Substitutions in a minibinder against a frog pentraxin

The target is a pentraxin family member from Anura (frogs and toads), possibly a single domain of it.

Target sequence: MARYVLWFVFVAGSLAAEDLGGKVFLFPKATDTARVILKPMITKRVESVTVCLESYTAFTREHSLFSLAVPGMDNALLIYSEPPNRYQLFVNQESYNFQVNPEVLDWKHTCVSWESESGVVQLWINGKLYPRTVMKKTSLIDIEASIILGQEQDSYGGKFDIQQCFVGEITNVHMWDYVLTQEEIQKVLAGKKDMNGNIINWRSLQYEIKGDVVVQPQLQCRSLGNNYNLHSVCYEN

Starting minibinder: DLLAFVERMLAEFKEVRDYVPPNDFQIEYKKGRILRRAVAAGDDSEESRKVAEELKAALEAFKAKKEEVLREAQ

The predicted pose of the binder on its target:
């Protein structure tokens, strides 16, 4: 009897995976506490990785979009936005600065990939591949890690800095243990239901909220054209 | 005060970041961010002031590198 009661409580409301389709994480104000901890579905070291997400922010100062730390490497994988025209990527504690097209106030689709044998790093924003680079560090990424949205980690699982926090909305976070092709990036960009991550899957997500973060329906989708195009892509049938 | 001094150094680091290797910049900039957080919480210890002096020295070295790059580019 007690075992079934514990099982029921565990299944009914604990850390079971959740389908967040059509939902966002809303980070309403700058703090050094508000964050979402993501639990990866696999716990192996990987030779390559792709991370995709969407973000919507009016924030004009730098902020973390995706922070993955392991013991000894607080920036094992970091996607860091520095508006209006810079992304900084870290892979295995090494960094590279991408000059990117100036931001507009809209949902922004970001994908980053890294492959250990070649060291090639790719940055895709709204389906545009930026000039690629090579990071000379060929270590594997340990994905049994601390993965955090909304804060940047200055140590494994902690030491957050309010000057690096994210304010706004994040959705459609996915992570794969392989490098997505251009065609697969286009499918993810289009919200295709058969393009879910095998490490992190937005449609079956294990997560824990800390601080002032709320789950809300996504009310506005990324525009498909220029600023005068009102088409939406966030709904996939 | 010390907080204002540290915040000004961080702004000056950003002015020189593109003239130094990115990893060298990030090492010093991270130290500066950690120091600003401690000072904002009221830390005025000898250790914090020592870190501030080390950061100022690093900033001056980066400024010198920027001047060298600009001079060679004419």
């Amino acid at each position: 009897m007690a075992r079934y009661v514990l099982w029921f409580v565990f299944v009914a409301g604990s850390l079971a995976a959740e389908d967040l389709g059509g939902k966002v994480f809303l980070f309403p104000k700058a703090t050094d506490t508000a964050r979402v901890i993501l639990k990866p579905m696999i716990t192996k070291r990987v030779e390559s990785v792709t991370v995709c997400l969407e973000s919507y922010t009016a924030f004009t100062r730098e902020h973390s979009l995706f922070s993955l730390a392991v013991p000894g490497m607080d920036n094992a994988l970091l996607i860091y936005s520095e508006p209006p025209n810079r992304y900084q990527l870290f892979v295995n504690q090494e960094s590279y600065n991408f000059q990117v097209n100036p931001e507009v106030l809209d949902w922004k689709h970001t994908c980053v990939s890294w492959e250990s044998e070649s060291g090639v790093v790719q940055l895709w924003i709204n389906g545009k591949l930026y000039p690629r680079t090579v990071m000379k560090k060929t270590s594997l990424i340990d994905i049994e890690a601390s993965i955090i949205l909304g804060q940047e980690q200055d140590s494994y699982g902690g030491k957050f800095d309010i000057q690096q926090c994210f304010v706004g909305e994040i959705t459609n976070v996915h992570m794969w243990d392989y490098v997505l092709t251009q065609e697969e990036i286009q499918k993810v960009l289009a919200g295709k239901k058969d393009m879910n991550g095998n490490i992190i899957n937005w449609r079956s997500l294990q997560y824990e909220i800390k601080g002032d973060v709320v789950v809300q329906p996504q009310l506005q989708c990324r525009s498909l054209g220029n600023n005068y195009n009102l088409h939406s892509v966030c709904y996939e049938n | 005060d010390l907080l204002a001094f540290v915040e000004r150094m961080l702004a000056e680091f950003k002015e020189v970041r593109d003239y130094v290797p990115p990893n060298d910049f990030q090492i010093e900039y991270k130290k500066g961010r950690i120091l600003r957080r401690a000072v904002a919480a009221g830390d005025d210890s000898e250790e914090s002031r020592k870190v501030a002096e080390e950061l100022k020295a690093a900033l001056e070295a980066f400024k010198a590198k920027k001047e060298e790059v600009l001079r060679e580019a004419q």

All structures and binding outcomes here are computational predictions, and none has been measured.

1. R33M makes the binder far less likely to bind, by the model. In the starting design, R33 on helix 2 forms salt bridges with the target's loop residues D154 and D161, and it lies against and hydrogen-bonds to Q164. With methionine, the model cannot place the binder reliably. Methionine is long but uncharged, so this acidic patch probably needs a positive, hydrogen-bonding partner. The starting design remains the working design.

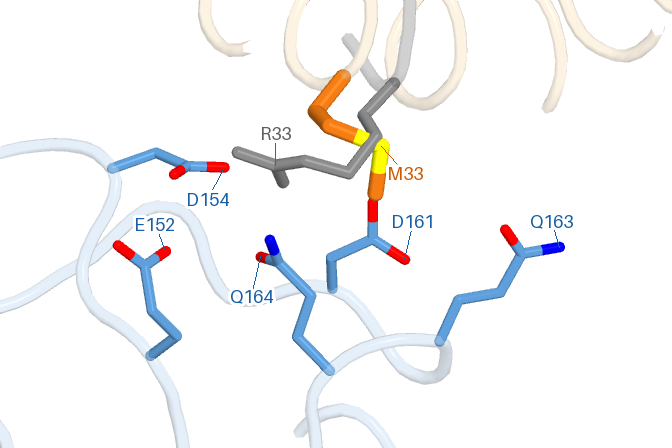
R33M, with the old side chain in gray, the new one in orange, and target residues including D154, D161 and Q164 in blue. Each close-up shows one of several predicted models, with close polar atoms joined by dashes; only those that persist from model to model count as bonds in the text.

2. With Q26N, the model rates binding as more likely. On helix 2, Q26 hydrogen-bonds to the target's Q88 and rests against F90. Asparagine keeps these contacts and adds a hydrogen bond to the target's S95, while the binder's N23 lets go of the S95 side chain but still holds its backbone. The shorter amide may simply fit these strand residues better. Q26N joins the working design.

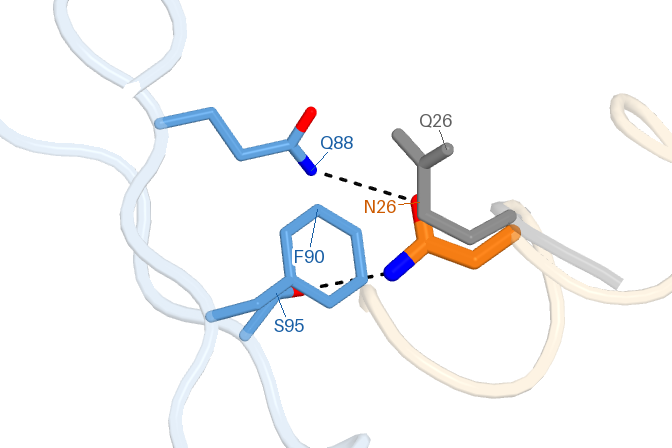
Q26N beside the target's Q88, F90 and S95.

3. D18P+K30M is far less likely to bind than the working design, by the model. D18 on helix 1 pairs with the target's R86. K30 on helix 2 forms a salt bridge with the target's D74, lies along D154 and hydrogen-bonds to its backbone. The variant has no dependable predicted placement. Both substitutions remove a complementary charge, and proline can also disturb a helix, so either could be responsible. Neither is kept.

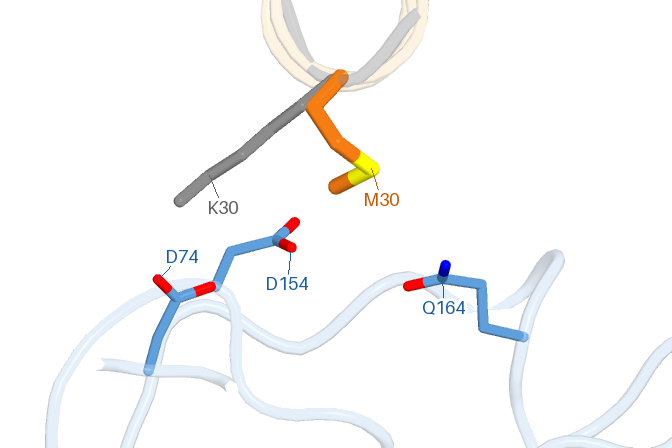
K30M near the target's D74, D154 and Q164, with the variant laid onto the earlier design's pose.

4. For I34R+R37I, the modelled likelihood of binding rises greatly. Both positions are on helix 2. Before, I34 only grazes the target's D154, while R37 forms a salt bridge with it. Now R34 supplies that bridge, sits against D154 and K159, and hydrogen-bonds to the backbone of K159 and F160, while I37 rests on D161. Moving the arginine about one helical turn seems to let it grip the target loop more fully, although the gain belongs to the pair. Both enter the working design.

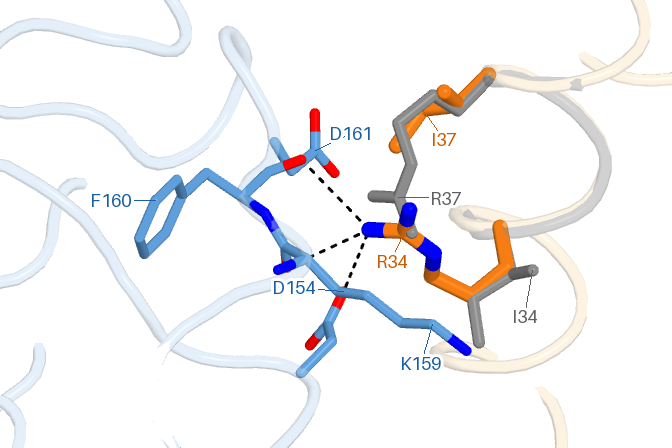
I34R+R37I with the target's D154, K159, F160 and D161.

5. The model finds D18V+R33K much less likely to bind, and gives it no trustworthy position on the target. Valine cannot replace the salt bridge from D18 to the target's R86. Lysine keeps the charge of R33 but lacks the broad guanidinium group that engages the target's D154, D161 and Q164. Charge alone may be insufficient at 33, but the loss of D18 could equally explain the result. The working design is unchanged.

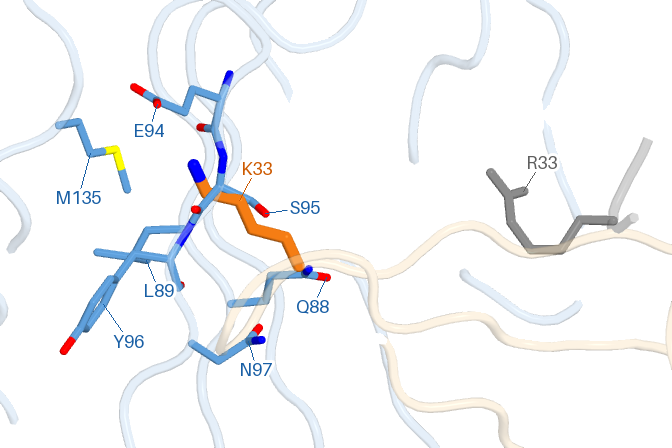
R33K, with the variant laid onto the earlier design's pose and target residues including Q88, E94, S95 and N97 drawn.

6. N26K+R34I makes binding far less likely, by the model. Lysine puts a long, charged chain where a compact amide meets the target's Q88, F90 and S95. Isoleucine cannot make R34's salt bridge to the target's D154 or its hydrogen bonds to the loop backbone. Although I34 is the starting residue, it now lacks R37 nearby to cover D154. No reliable complex emerges, the two effects cannot be separated, and both substitutions are dropped.

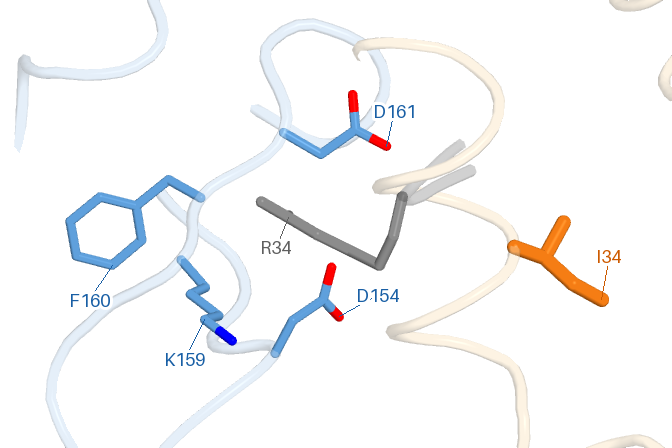
R34I near the target's D154, K159, F160 and D161, with the variant laid onto the earlier design's pose.

7. With R17M+N23V, the predicted chance of binding falls sharply. R17 on helix 1 forms a salt bridge with the target's E82 and leans on R86 despite their like charges. N23 on helix 2 touches the target's E94 and hydrogen-bonds to the S95 backbone. The model cannot settle on a placement for the variant. Removing the like-charge pairing does not rescue it, perhaps because both new side chains give up polar contacts. The variant is set aside.

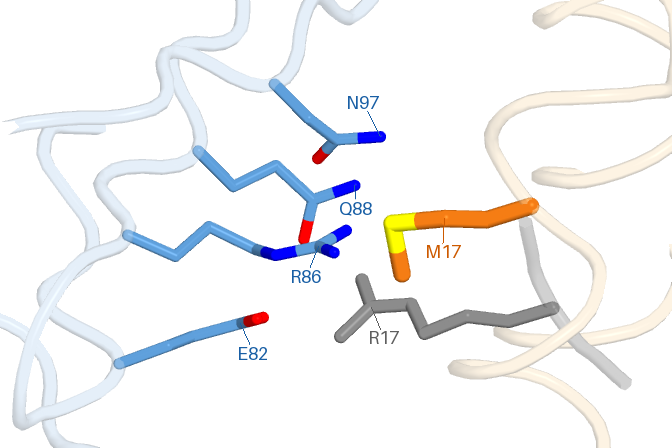
R17M near the target's E82, R86, Q88 and N97.

8. N23H+K30M is also far less likely to bind, by the model, and its position on the target is uncertain. Histidine can hydrogen-bond, but its ring may not fit where N23 meets the target's E94 and S95. Methionine again removes the charge K30 offers to the target's D74. K30M has now fared badly with two different partners, which casts suspicion on it without isolating it. The working design stands.

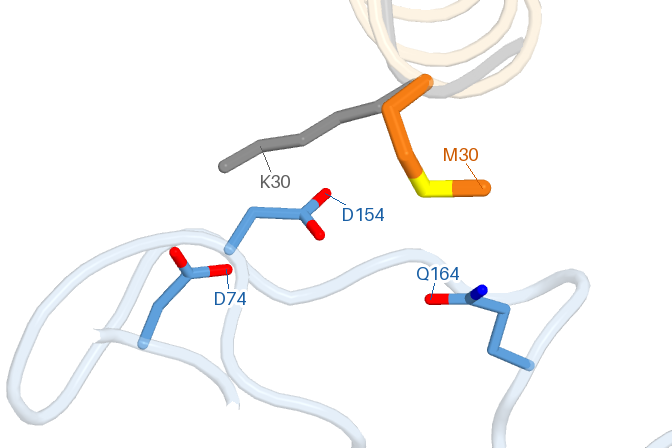
K30M with the target's D74, D154 and Q164, the variant laid onto the earlier design's pose.

9. R36Y alone leaves the binder much less likely to bind in the model. R36 on helix 2 forms a salt bridge with the target's D161 and lies against Q163. With tyrosine, no convincing complex is predicted. An aromatic ring offers surface for packing but no positive charge, which suggests that the pairing with D161 matters. R36 stays.

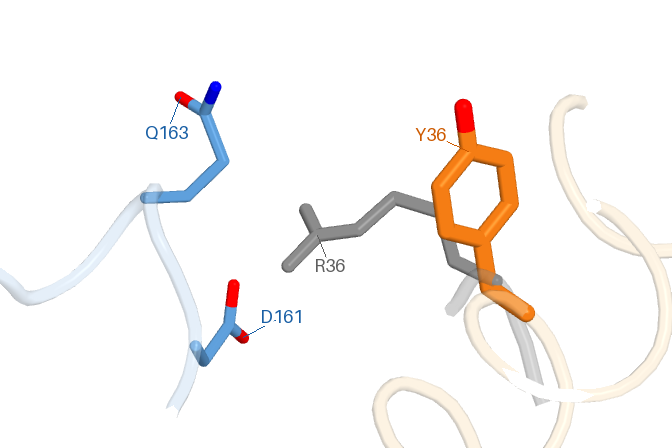
R36Y beside the target's D161 and Q163.

10. A52L is about as likely to bind as the working design, by the model. Position 52 is on helix 3, and neither alanine nor leucine makes lasting contact with the target. The added bulk appears to be tolerated but brings nothing to the interface, and it is not carried forward.

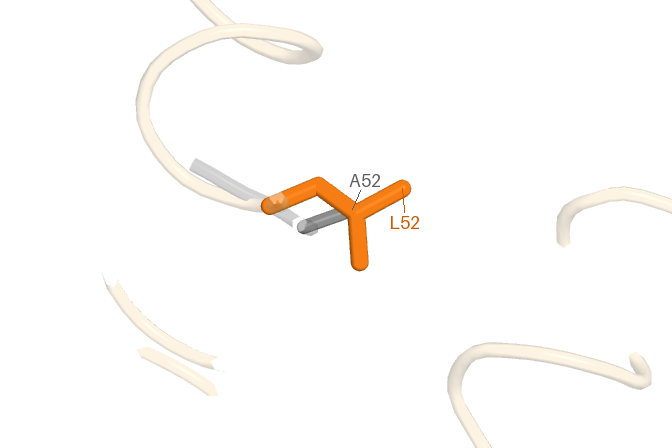
A52L, with no target residue close enough to be drawn.

11. By the model, R17Q+R36E is far less likely to bind. Glutamine is polar but cannot reproduce R17's salt bridge with the target's E82. Glutamate reverses the charge at 36, where it would probably repel the target's D161. The model finds no secure placement. This agrees with the earlier loss of R36, though it leaves the cost of R17Q unknown. Both arginines are retained.

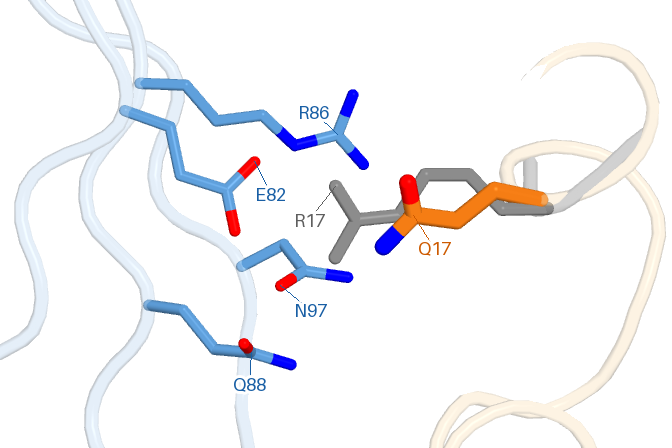
R17Q near the target's E82, R86, Q88 and N97, with the variant laid onto the earlier design's pose.

12. Binding becomes far less likely with P22S+R36W, according to the model, which again cannot position the binder reliably. P22 on helix 2 only brushes the target's S95, so serine has little direct contact to lose, though it may loosen the backbone. Tryptophan, like tyrosine and glutamate, offers no positive charge to the target's D161. That shared loss is a plausible cause, but P22S may contribute. Neither is adopted.

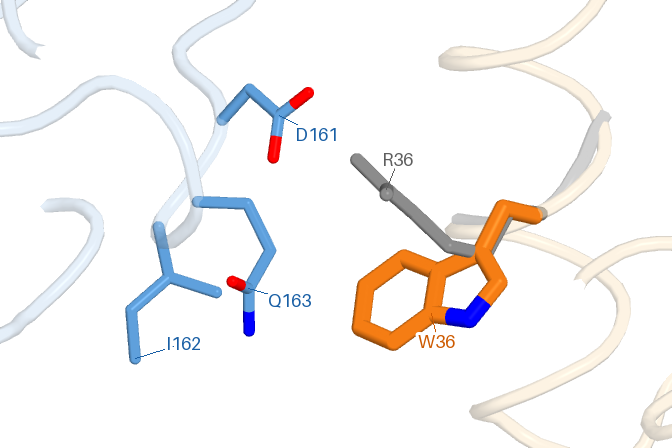
R36W with the target's D161, I162 and Q163.

13. K14H+I37Q is much less likely to bind, by the model. K14 on helix 1 forms a salt bridge with the target's E62, which histidine scarcely reaches. Q37 stays against the target's D161 and gains a hydrogen bond to the F160 backbone. However, the binder's R34 loses its hydrogen bonds to the K159 and F160 backbone and now sits near the positive charge of K159. Glutamine may be competing with R34 for the loop, so a new bond need not be a net gain. The lost E62 bridge could matter as well. The working design keeps K14 and I37.

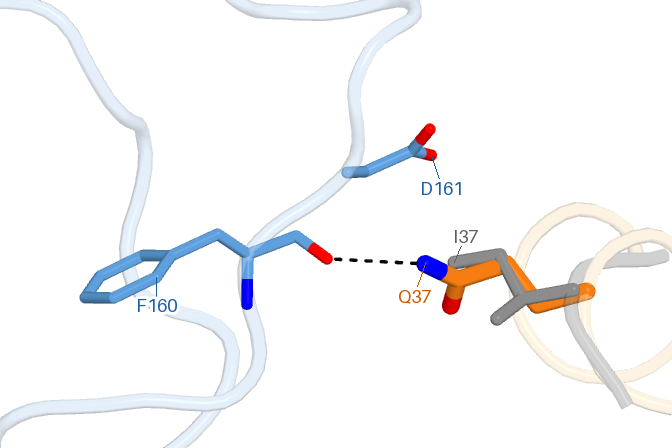
I37Q beside the target's F160 and D161.

14. F13M leaves the modelled likelihood of binding essentially unchanged. Although position 13 adjoins K14 on helix 1, neither phenylalanine nor methionine touches the target consistently. Exchanging one hydrophobic side chain for another seems to leave the interface undisturbed, and F13 is retained.

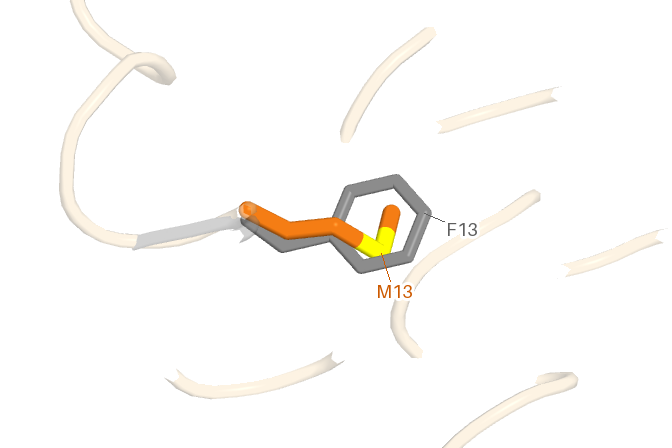
F13M, with no target residue near enough to be shown.

15. The model judges D18E+K30Y far less likely to bind and yields no dependable complex. Glutamate preserves the charge that D18 presents to the target's R86, but lengthens the side chain. Tyrosine is bulky and cannot form K30's salt bridge with the target's D74. Every variant lacking K30 has fared badly, so its loss is a reasonable suspect, but the extra length at 18 is not cleared. Neither substitution is kept.

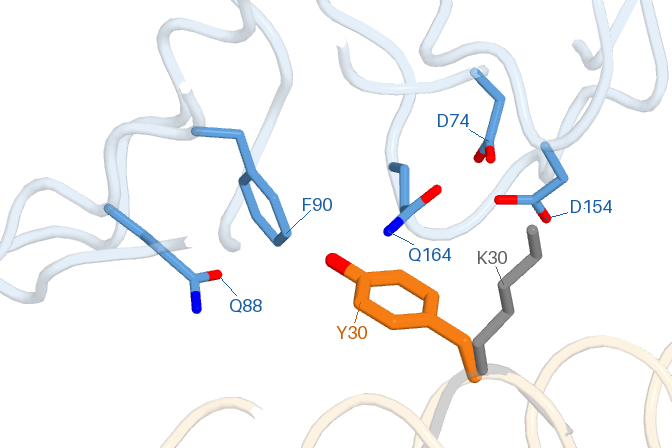
K30Y near the target's D74, Q88, F90, D154 and Q164, with the variant laid onto the earlier design's pose.

The best design overall carries Q26N+I34R+R37I. By the model it is far more likely to bind than the starting design, and its interface is predicted with confidence.

Final minibinder: DLLAFVERMLAEFKEVRDYVPPNDFNIEYKKGRRLRIAVAAGDDSEESRKVAEELKAALEAFKAKKEEVLREAQ

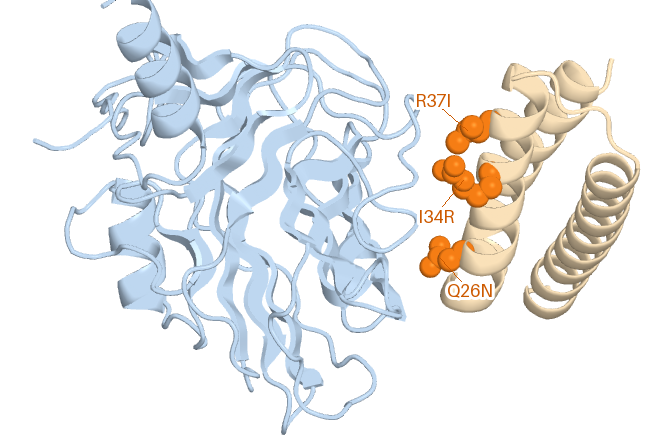
The whole final complex, with the target in pale blue, the binder in pale orange and the side chains that differ from the start as orange spheres.

For this target, the predictions favor a helix 2 that presents positive side chains to acidic loops: K30 for the target's D74, R33 for D154 and D161, R34 for D154 and the K159 and F160 backbone, and R36 for D161. Single substitutions give the clearest support to R33 and R36. The arginine at 34 is favored together with a nonpolar isoleucine at 37. Against the target's strands, the predictions prefer asparagine to glutamine at binder position 26, where it meets Q88, F90 and S95, with N23 holding the S95 backbone.

On helix 1, the favored design matches charges, pairing K14, R17 and D18 with the target's E62, E82 and R86 respectively. These three, like N23 and K30, are changed only in pairs, so their individual importance is uncertain. The predictions argue against neutralizing or reversing interface charges, replacing them with aromatic bulk, or adding a hydrogen bond at a neighbor's expense. The hydrophobic swaps at binder positions 13 and 52, which lie off the interface, bring no predicted gain.